The target is a DUF2087 domain-containing protein from Shouchella.

Target sequence: MKIGQLEKENIIRHFIGKDGRLKTIPAKFKKKLILLEHMLTGLEENIVYEEREINAHIQSFHDDFATIRRAWVETGFMERKEGRYTLVSPAKRPAFFNETN

Starting antibody Fv: VH: QVQLQQSGPRLVRPSQTLSLTCAISGDSVSNSGSIWSWIRQSPSRGLEWLGRTFYHYPWINDYAVSVKSRITVNPDTSRNQFTLQLNSVTPEDTALYYCARSPFTEKRARNHVFEYWGQGTLVTVSS VL: QSALTQPASVSGSPGQSITISCTGTSSKLRGGRSVNWYQQHPDKAPKVLLYENSKRASGVSSRFSGSKSGNTASLTISGLQAEDQADYHCSSRFGVKELVFGGGTKLTVL

A model of the two together, with the target as the first chain:
């Protein structure tokens, strides 16, 4: 539904500066999930990432990569196994964002 | 269907800025399902990906480490095109330059599958 | 300096099968990094041939097949034809945001 996409874009505009960097981590859970999902941009399914690669990716958005990386695992956007990370496909992610819709 | 038409000068002097344009038909430069890249080819280095721009709010730019300090790739929505600017060129930047389009998809595995290429522009950097 | 190594040239006769390899430096192709293959005829832009290791692009003959095992990807051309004479390039992801190409392989059909 396109209304959900417009809402996501408006929230992203509020928290992401013109340089593409996250100004602050949202306190509200729904907004946090939207920003966490946005910061996955550039990662690919089926690639097994080393932690340093994930850290470098997050650093293009935000300096506190450990907080973001931990949040990705806790919210189910990524899986961590033996110190390595894989992106969880959209169909398998927890539906926290859309459960009330 | 997508077509990419390149333009720009073919001779650039050392220390100047190389500037190329890629005009798009059959798609929009602001289409969030498309990624717009520049790739060059030389006998000594082969094919070399330089960078990309795409709209996934905000506009996102990614550049190869080897040229990151000198490169800018800009979209131009009003003319439906994107440009390459490479500053401070040397003869080592002499190459055949291509623009290319890849999809931005949910699976993401295809994001560097270059389905459409421009015709190529041979740029010579010399005095 | 490419992270992907290809033989500089290979040759074959019409009707034969040939294989072109693409090997990552160290373990660069491990961990789910898929390989794409491009065909490039003289004076033309590259044309995508295979993607995701083995999937054929639209209009590509089933004579072209691909595989990846460990740190090595392979492009196999069966039933070699004169028009297959071209340069072949592999590519894959490097790190998170970059893409690298192999050095290219010139295929000669004798």

All structures and binding changes here are computed predictions, not lab measurements.

The first trial changes L:Val96 to Ile (L: and H: mark the binder's light and heavy chains, each numbered sequentially). Predicted binding drops. The valine, in CDR-L3, rests against target Tyr49, Glu53 and His57, whereas the isoleucine variant cannot be placed reliably on the target. Isoleucine adds only one carbon, so the likely reading is that this spot has little room to spare. The starting design stays the running best.

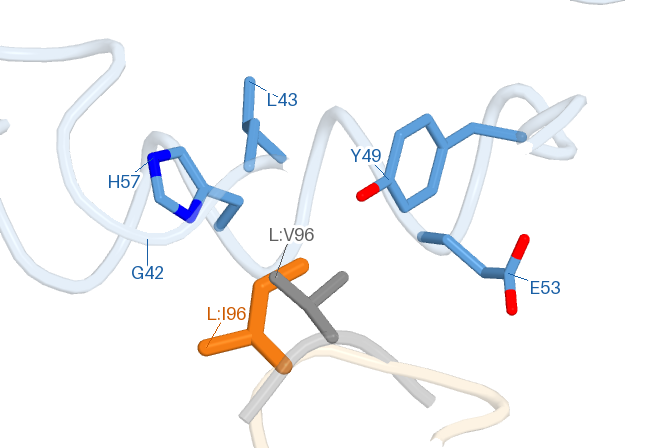
L:Val96 to Ile near target Tyr49, Glu53 and His57, with the old side chain gray, the new one orange and target residues blue. The close-ups each come from a single predicted structure, whose polar contacts are dashed; the text counts only contacts that most of the models share.

Next is L:Gly31 to Ile in CDR-L1, and honestly, the modelled mutant looks like a step backward. The glycine makes a backbone-to-backbone hydrogen bond with target Val48, and with isoleucine no dependable binding mode emerges. A side chain that branches right beside the backbone may disfavor the conformation this bond needs.

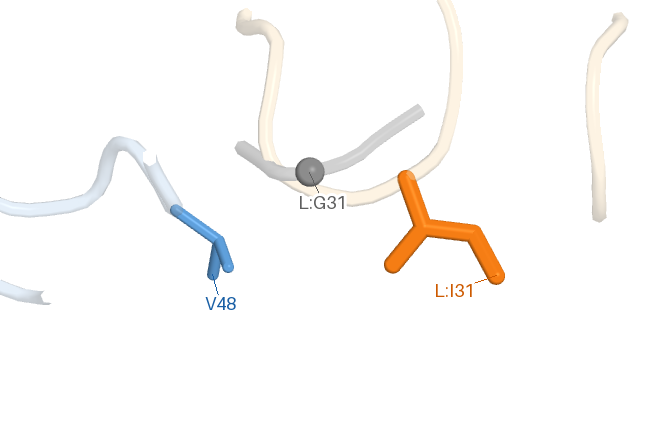
L:Gly31 to Ile beside target Val48.

If H:His56 goes to Phe in CDR-H2, the complex is expected to form less readily. The histidine both hydrogen-bonds to target Thr41 and lies against it. The variant's placement is too uncertain to read contacts from, but a larger, wholly nonpolar ring may be a poor neighbor for the threonine hydroxyl.

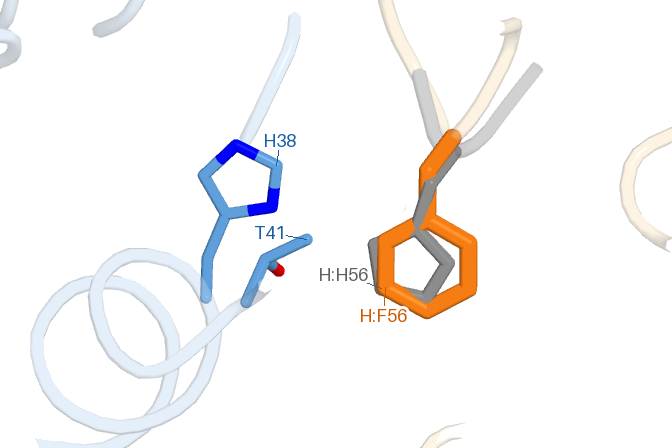
H:His56 to Phe with target His38 and Thr41.

Pairing H:Tyr57 to Glu with L:Val96 to Asp hurts predicted binding. The CDR-H2 tyrosine leans on target Ile12 and Arg13 and has a backbone hydrogen bond to target His38, while the valine sits on target Tyr49, Glu53 and His57. The double mutant has no convincing docked arrangement. Both replacements trade packing surface for negative charge, and the aspartate would land near target Glu53, though neither can be blamed alone.

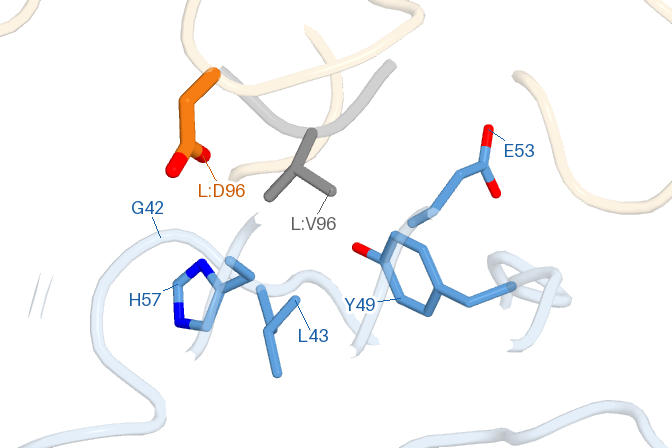
L:Val96 to Asp, laid onto the earlier design's pose, near target Tyr49, Glu53 and His57.

The variant with H:His112 to Trp and L:Arg93 to Trp, set against the running best, is a weaker predicted binder. L:Arg93 in CDR-L3 lies along target Glu44 and forms a salt bridge with it, and H:His112 in CDR-H3 just grazes the same glutamate. With two tryptophans, the complex is poorly defined. Lost charge pairing, crowding or both could be responsible.

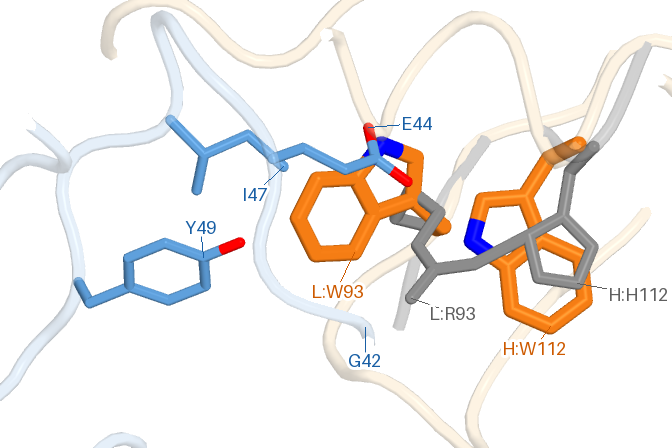
L:Arg93 to Trp and H:His112 to Trp, laid onto the earlier design's pose, around target Gly42, Glu44, Ile47 and Tyr49.

Given H:Tyr55 to Arg and H:His56 to Gln, computed binding stays level, so neither is kept. The tyrosine only brushes target Arg13, and the arginine finds no lasting partner. The glutamine gives up the histidine's contacts with target Thr41 and merely skims target His38. Unless the arginine compensates, that hydrogen bond is dispensable, which suggests that phenylalanine's problem at H:56 is its bulk or lack of polarity.

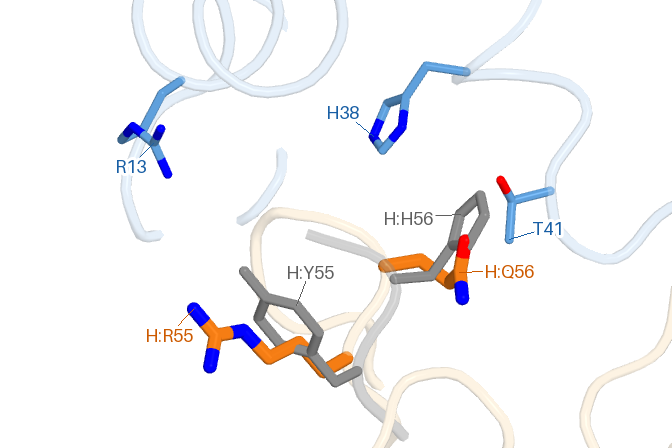
H:Tyr55 to Arg and H:His56 to Gln with target Arg13, His38 and Thr41.

The mutant combining L:Arg33 to Asp and L:Arg93 to Lys looks like a step backward in the prediction. L:Arg33 in CDR-L1 covers target Ile47 and pairs with target Glu53, while L:Arg93 pairs with target Glu44. No trustworthy pose remains after the swap. Aspartate would be expected to repel the nearby glutamate, and lysine keeps the charge but lacks arginine's reach and flat hydrogen-bonding group. This trial cannot separate the two effects.

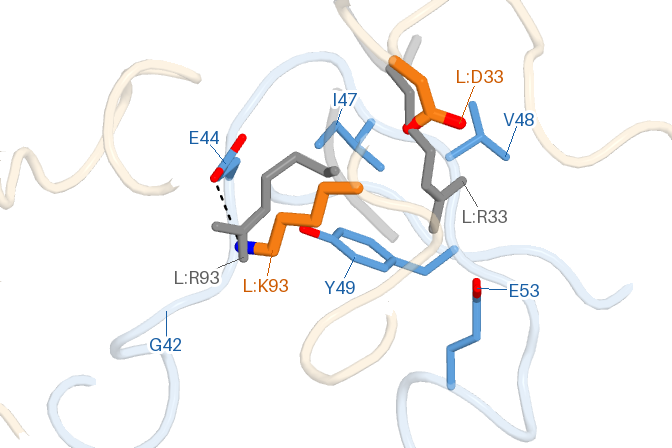
L:Arg33 to Asp and L:Arg93 to Lys near target Glu44, Ile47 and Glu53.

If the binder takes L:Gly31 to Asn and L:Lys97 to Arg, its complex is predicted to form more readily. The asparagine preserves the backbone bond to target Val48. In CDR-L3, the lysine hydrogen-bonds only to target Ser60, whereas the arginine keeps that bond and also bonds to and lies against target His57, one helical turn away. That broader grip is a plausible source of the gain, although neither replacement is tested alone. Both go into the running best.

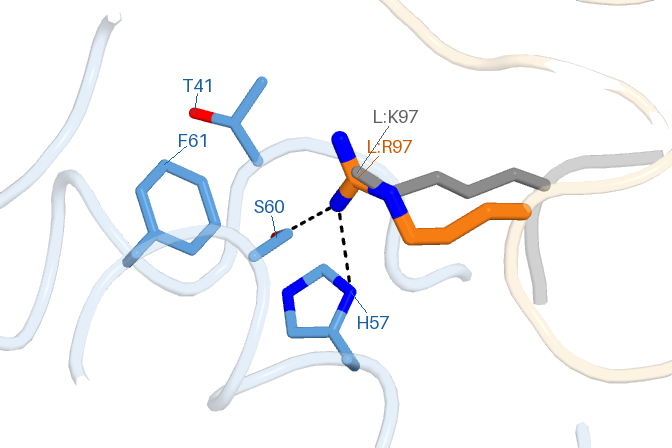
L:Lys97 to Arg among target Thr41, His57, Ser60 and Phe61.

The next trial evaluates H:Lys107 to Tyr in CDR-H3, which helps predicted binding a great deal. The lysine has no stable contact with the target. The tyrosine nestles against target Leu40, Glu44, Leu87 and Pro90, and its backbone hydrogen-bonds to that of target Glu45. Covering this largely hydrophobic patch with a ring apparently outweighs several costs: H:Glu106 comes close to the like-charged target Glu37, H:Tyr57 loses a hydrogen bond to target Glu9, and H:Phe104 leaves target Thr41. The tyrosine is carried forward.

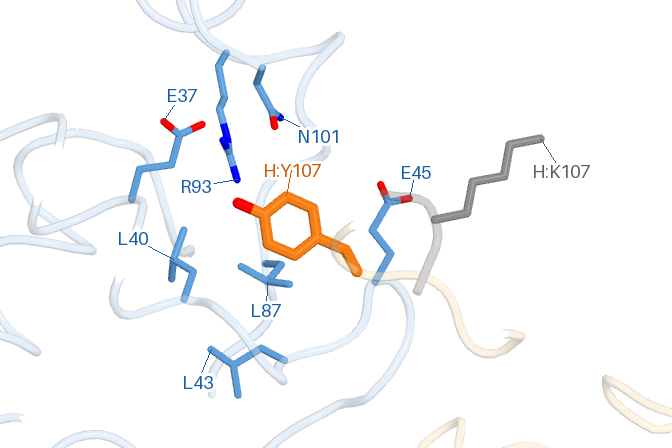
H:Lys107 to Tyr, with the old binder laid onto the new pose, near target Leu40, Glu45 and Leu87.

The H:Arg108 to Ser variant is predicted to bind about as well as the running best. The arginine forms a salt bridge with target Glu45, while the serine hardly reaches target Glu44. The bridge seems to contribute little, as often happens when water competes for both charges. The arginine stays.

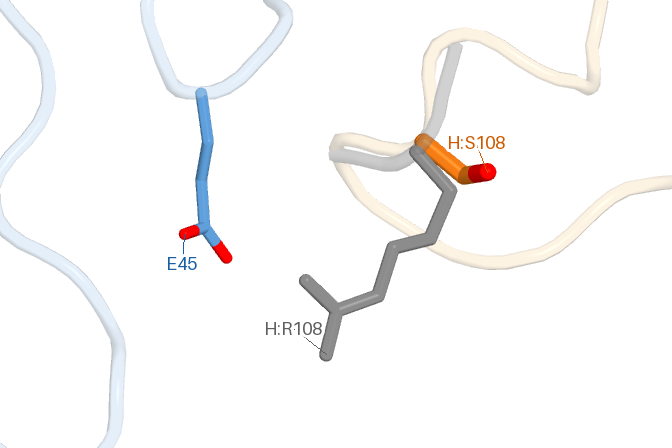
H:Arg108 to Ser beside target Glu45.

Modelled binding, given H:Tyr107 to Trp, drops. Tryptophan retains the backbone bond to target Glu45 and the contact with target Pro90, but loses the tyrosine's packing against target Leu40, Glu44 and Leu87. Being aromatic is evidently not enough, and the larger double ring probably cannot settle into the same space. Tyrosine is retained.

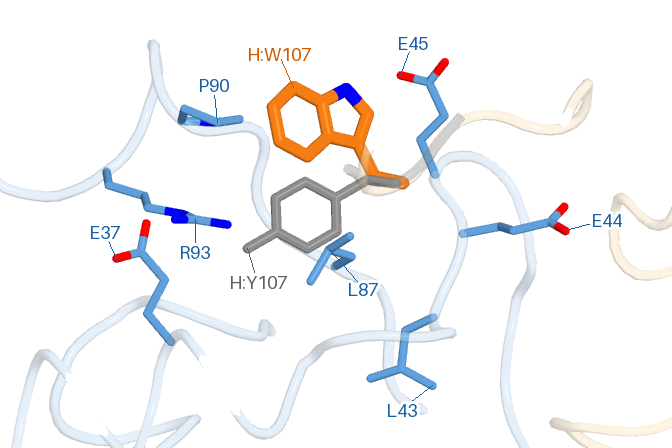
H:Tyr107 to Trp among target Glu44, Glu45, Leu87 and Pro90.

Back in CDR-H2, the H:Pro58 to Val mutant looks like an improvement in the prediction. In the running best, the proline touches target Ile12 and His38, and the valine lies against target Arg13 instead. That exchange does not obviously explain the gain, though releasing proline's backbone constraint may let the loop sit more comfortably. The valine joins the running best.

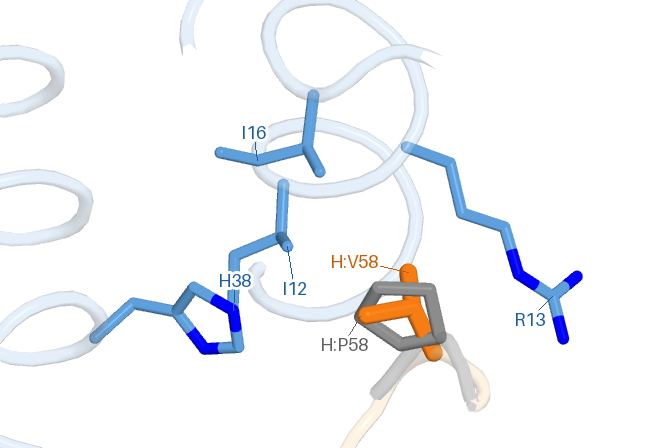
H:Pro58 to Val near target Ile12, Arg13, Ile16 and His38.

If L:Asn31 goes to Tyr, the complex is expected to form about as readily. The backbone bond and packing with target Val48 persist, and the ring also reaches target Arg84. Elsewhere, L:Lys28 gains salt bridges with target Glu50 and Glu53, and L:Arg97 trades its hydrogen bond to target Ser60 for one to the backbone of target Thr41. The extra contacts bring no net benefit, so asparagine stays. Since a large ring fits, isoleucine's trouble here is more likely shape than size.

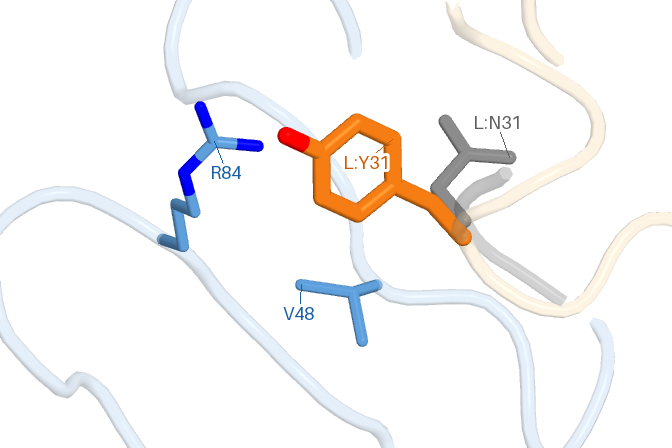
L:Asn31 to Tyr with target Val48 and Arg84.

Combining H:Ile60 to Thr with H:Tyr107 to Lys hurts predicted binding badly. The threonine loses the isoleucine's hold on target Thr41, and H:Val58 comes away from target Arg13. The lysine keeps the backbone bond to target Glu45 and lies against that residue and target Leu40 and Leu87. However, it misses target Pro90 and puts a positive charge near the target's Arg93, to which the tyrosine hydrogen-bonds in the running best. The earlier single replacement at H:107 suggests that lysine accounts for much of the loss, but the threonine may add to it.

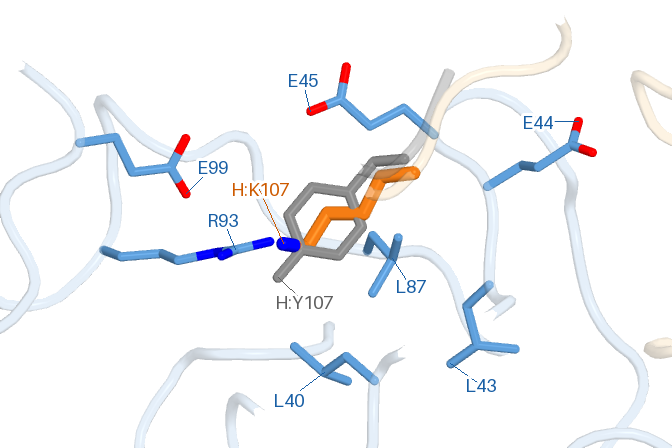
H:Tyr107 to Lys among target Leu40, Glu45, Leu87 and Arg93.

Set against the running best, the variant with H:Arg108 to Ser and L:Arg30 to Ser is computed to be an equivalent binder. At H:108, arginine and serine alike now only graze target Glu44, and neither residue at L:30 engages the target consistently. Both charges appear peripheral, and the running best is unchanged.

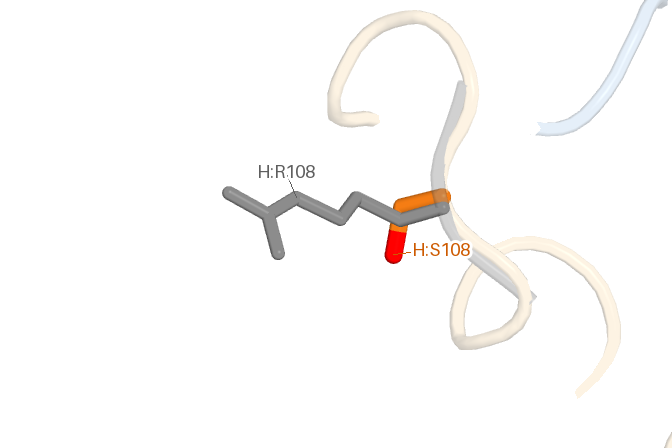
H:Arg108 to Ser, with no target residue close enough to be drawn.

With L:Gly95 to Ser in CDR-L3, predicted binding stays level. The glycine has only a glancing contact with target Glu53, and the serine has no persistent one. Neighboring L:Val96 also loses its packing against that glutamate, so this particular contact seems to matter little. The glycine is kept.

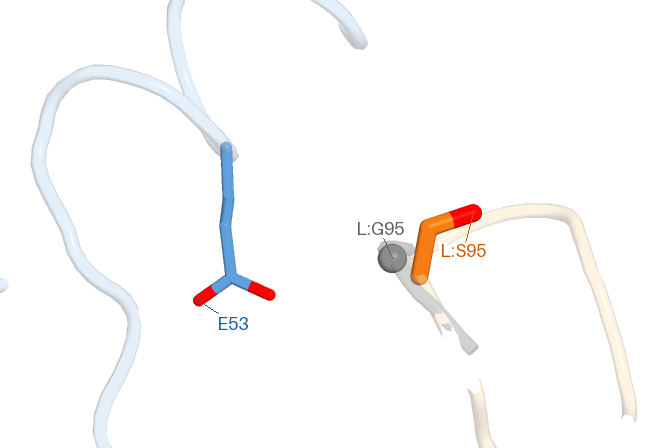
L:Gly95 to Ser near target Glu53.

Then comes H:Tyr55 to Arg on its own, and honestly, the modelled mutant looks like a wash. In the running best, the tyrosine hydrogen-bonds to target Glu9 and Arg13, while the arginine forms a salt bridge with Glu9 instead. One polar arrangement appears to stand in for the other, and the replacement is not adopted.

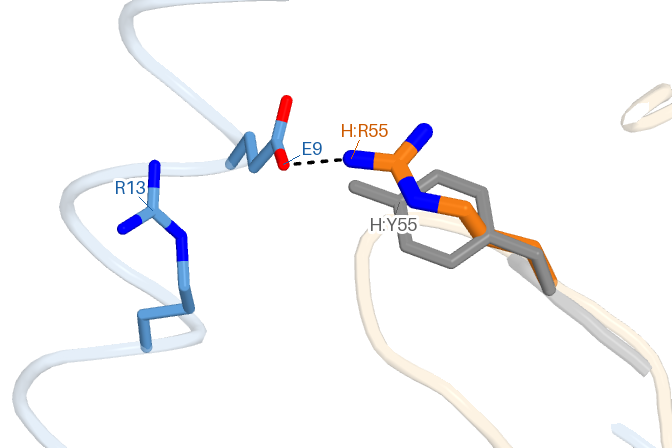
H:Tyr55 to Arg with target Glu9 and Arg13.

If the binder undergoes H:His112 to Lys and L:Asn31 to Phe, its complex is predicted to form as readily as before. The histidine's hydrogen bond to target Glu44 becomes a salt bridge. The phenylalanine keeps both contacts with target Val48 and adds packing against target Arg84, while L:Arg33 gains a hydrogen bond to the target's Val48 backbone. As with tyrosine at L:31, reaching that arginine seems to offer little, and neither replacement is kept.

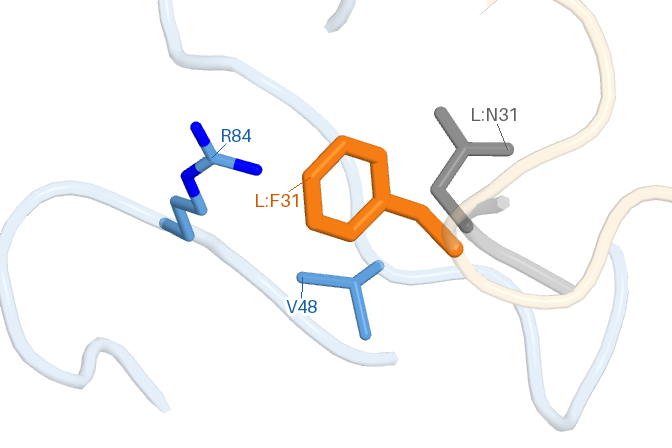
L:Asn31 to Phe with target Val48 and Arg84.

The overall best design carries L:Gly31 to Asn, L:Lys97 to Arg, H:Lys107 to Tyr and H:Pro58 to Val. It is predicted to bind far better than the start, with a confidently modelled interface.

Final design: VH: QVQLQQSGPRLVRPSQTLSLTCAISGDSVSNSGSIWSWIRQSPSRGLEWLGRTFYHYVWINDYAVSVKSRITVNPDTSRNQFTLQLNSVTPEDTALYYCARSPFTEYRARNHVFEYWGQGTLVTVSS VL: QSALTQPASVSGSPGQSITISCTGTSSKLRNGRSVNWYQQHPDKAPKVLLYENSKRASGVSSRFSGSKSGNTASLTISGLQAEDQADYHCSSRFGVRELVFGGGTKLTVL

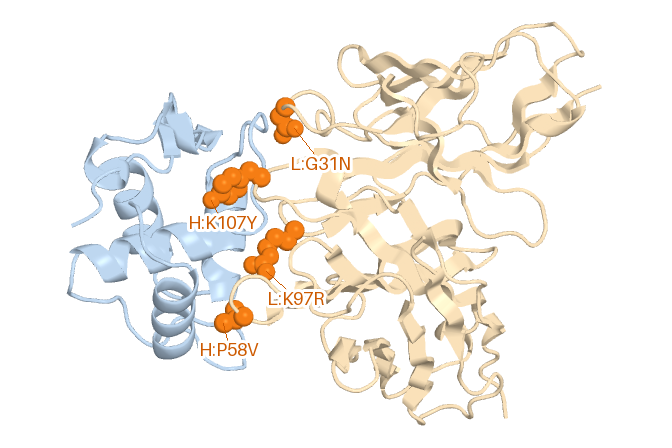
The whole final complex, with the target pale blue, the binder pale orange and side chains that differ from the start as orange spheres.

For this target, the predictions most clearly favor tyrosine at H:107, with its ring on target Leu40, Leu87 and Pro90, a hydrogen bond to target Arg93, and its backbone paired with target Glu45. On the light chain, they favor arginines at L:33 and L:93 facing target Glu53 and Glu44, and another at L:97 reaching target His57, Ser60 and Phe61, although the evidence for all three comes from paired replacements. L:96 does best as a compact valine, and L:31 needs a residue that preserves the backbone bond to target Val48, as asparagine, tyrosine and phenylalanine do. In CDR-H2, the favored design has valine at H:58, tyrosine at H:57 along the target's first helix, and H:Phe54, H:His56 and H:Ile60 around target Thr41.

The predictions argue against lysine or tryptophan at H:107, isoleucine at L:31 or L:96, and phenylalanine at H:56. Less directly, they disfavor acidic residues near target Glu53 and a pair of bulky rings around target Glu44. H:55, H:108, L:30 and L:95 tolerate the replacements tried, but show no predicted gain from them.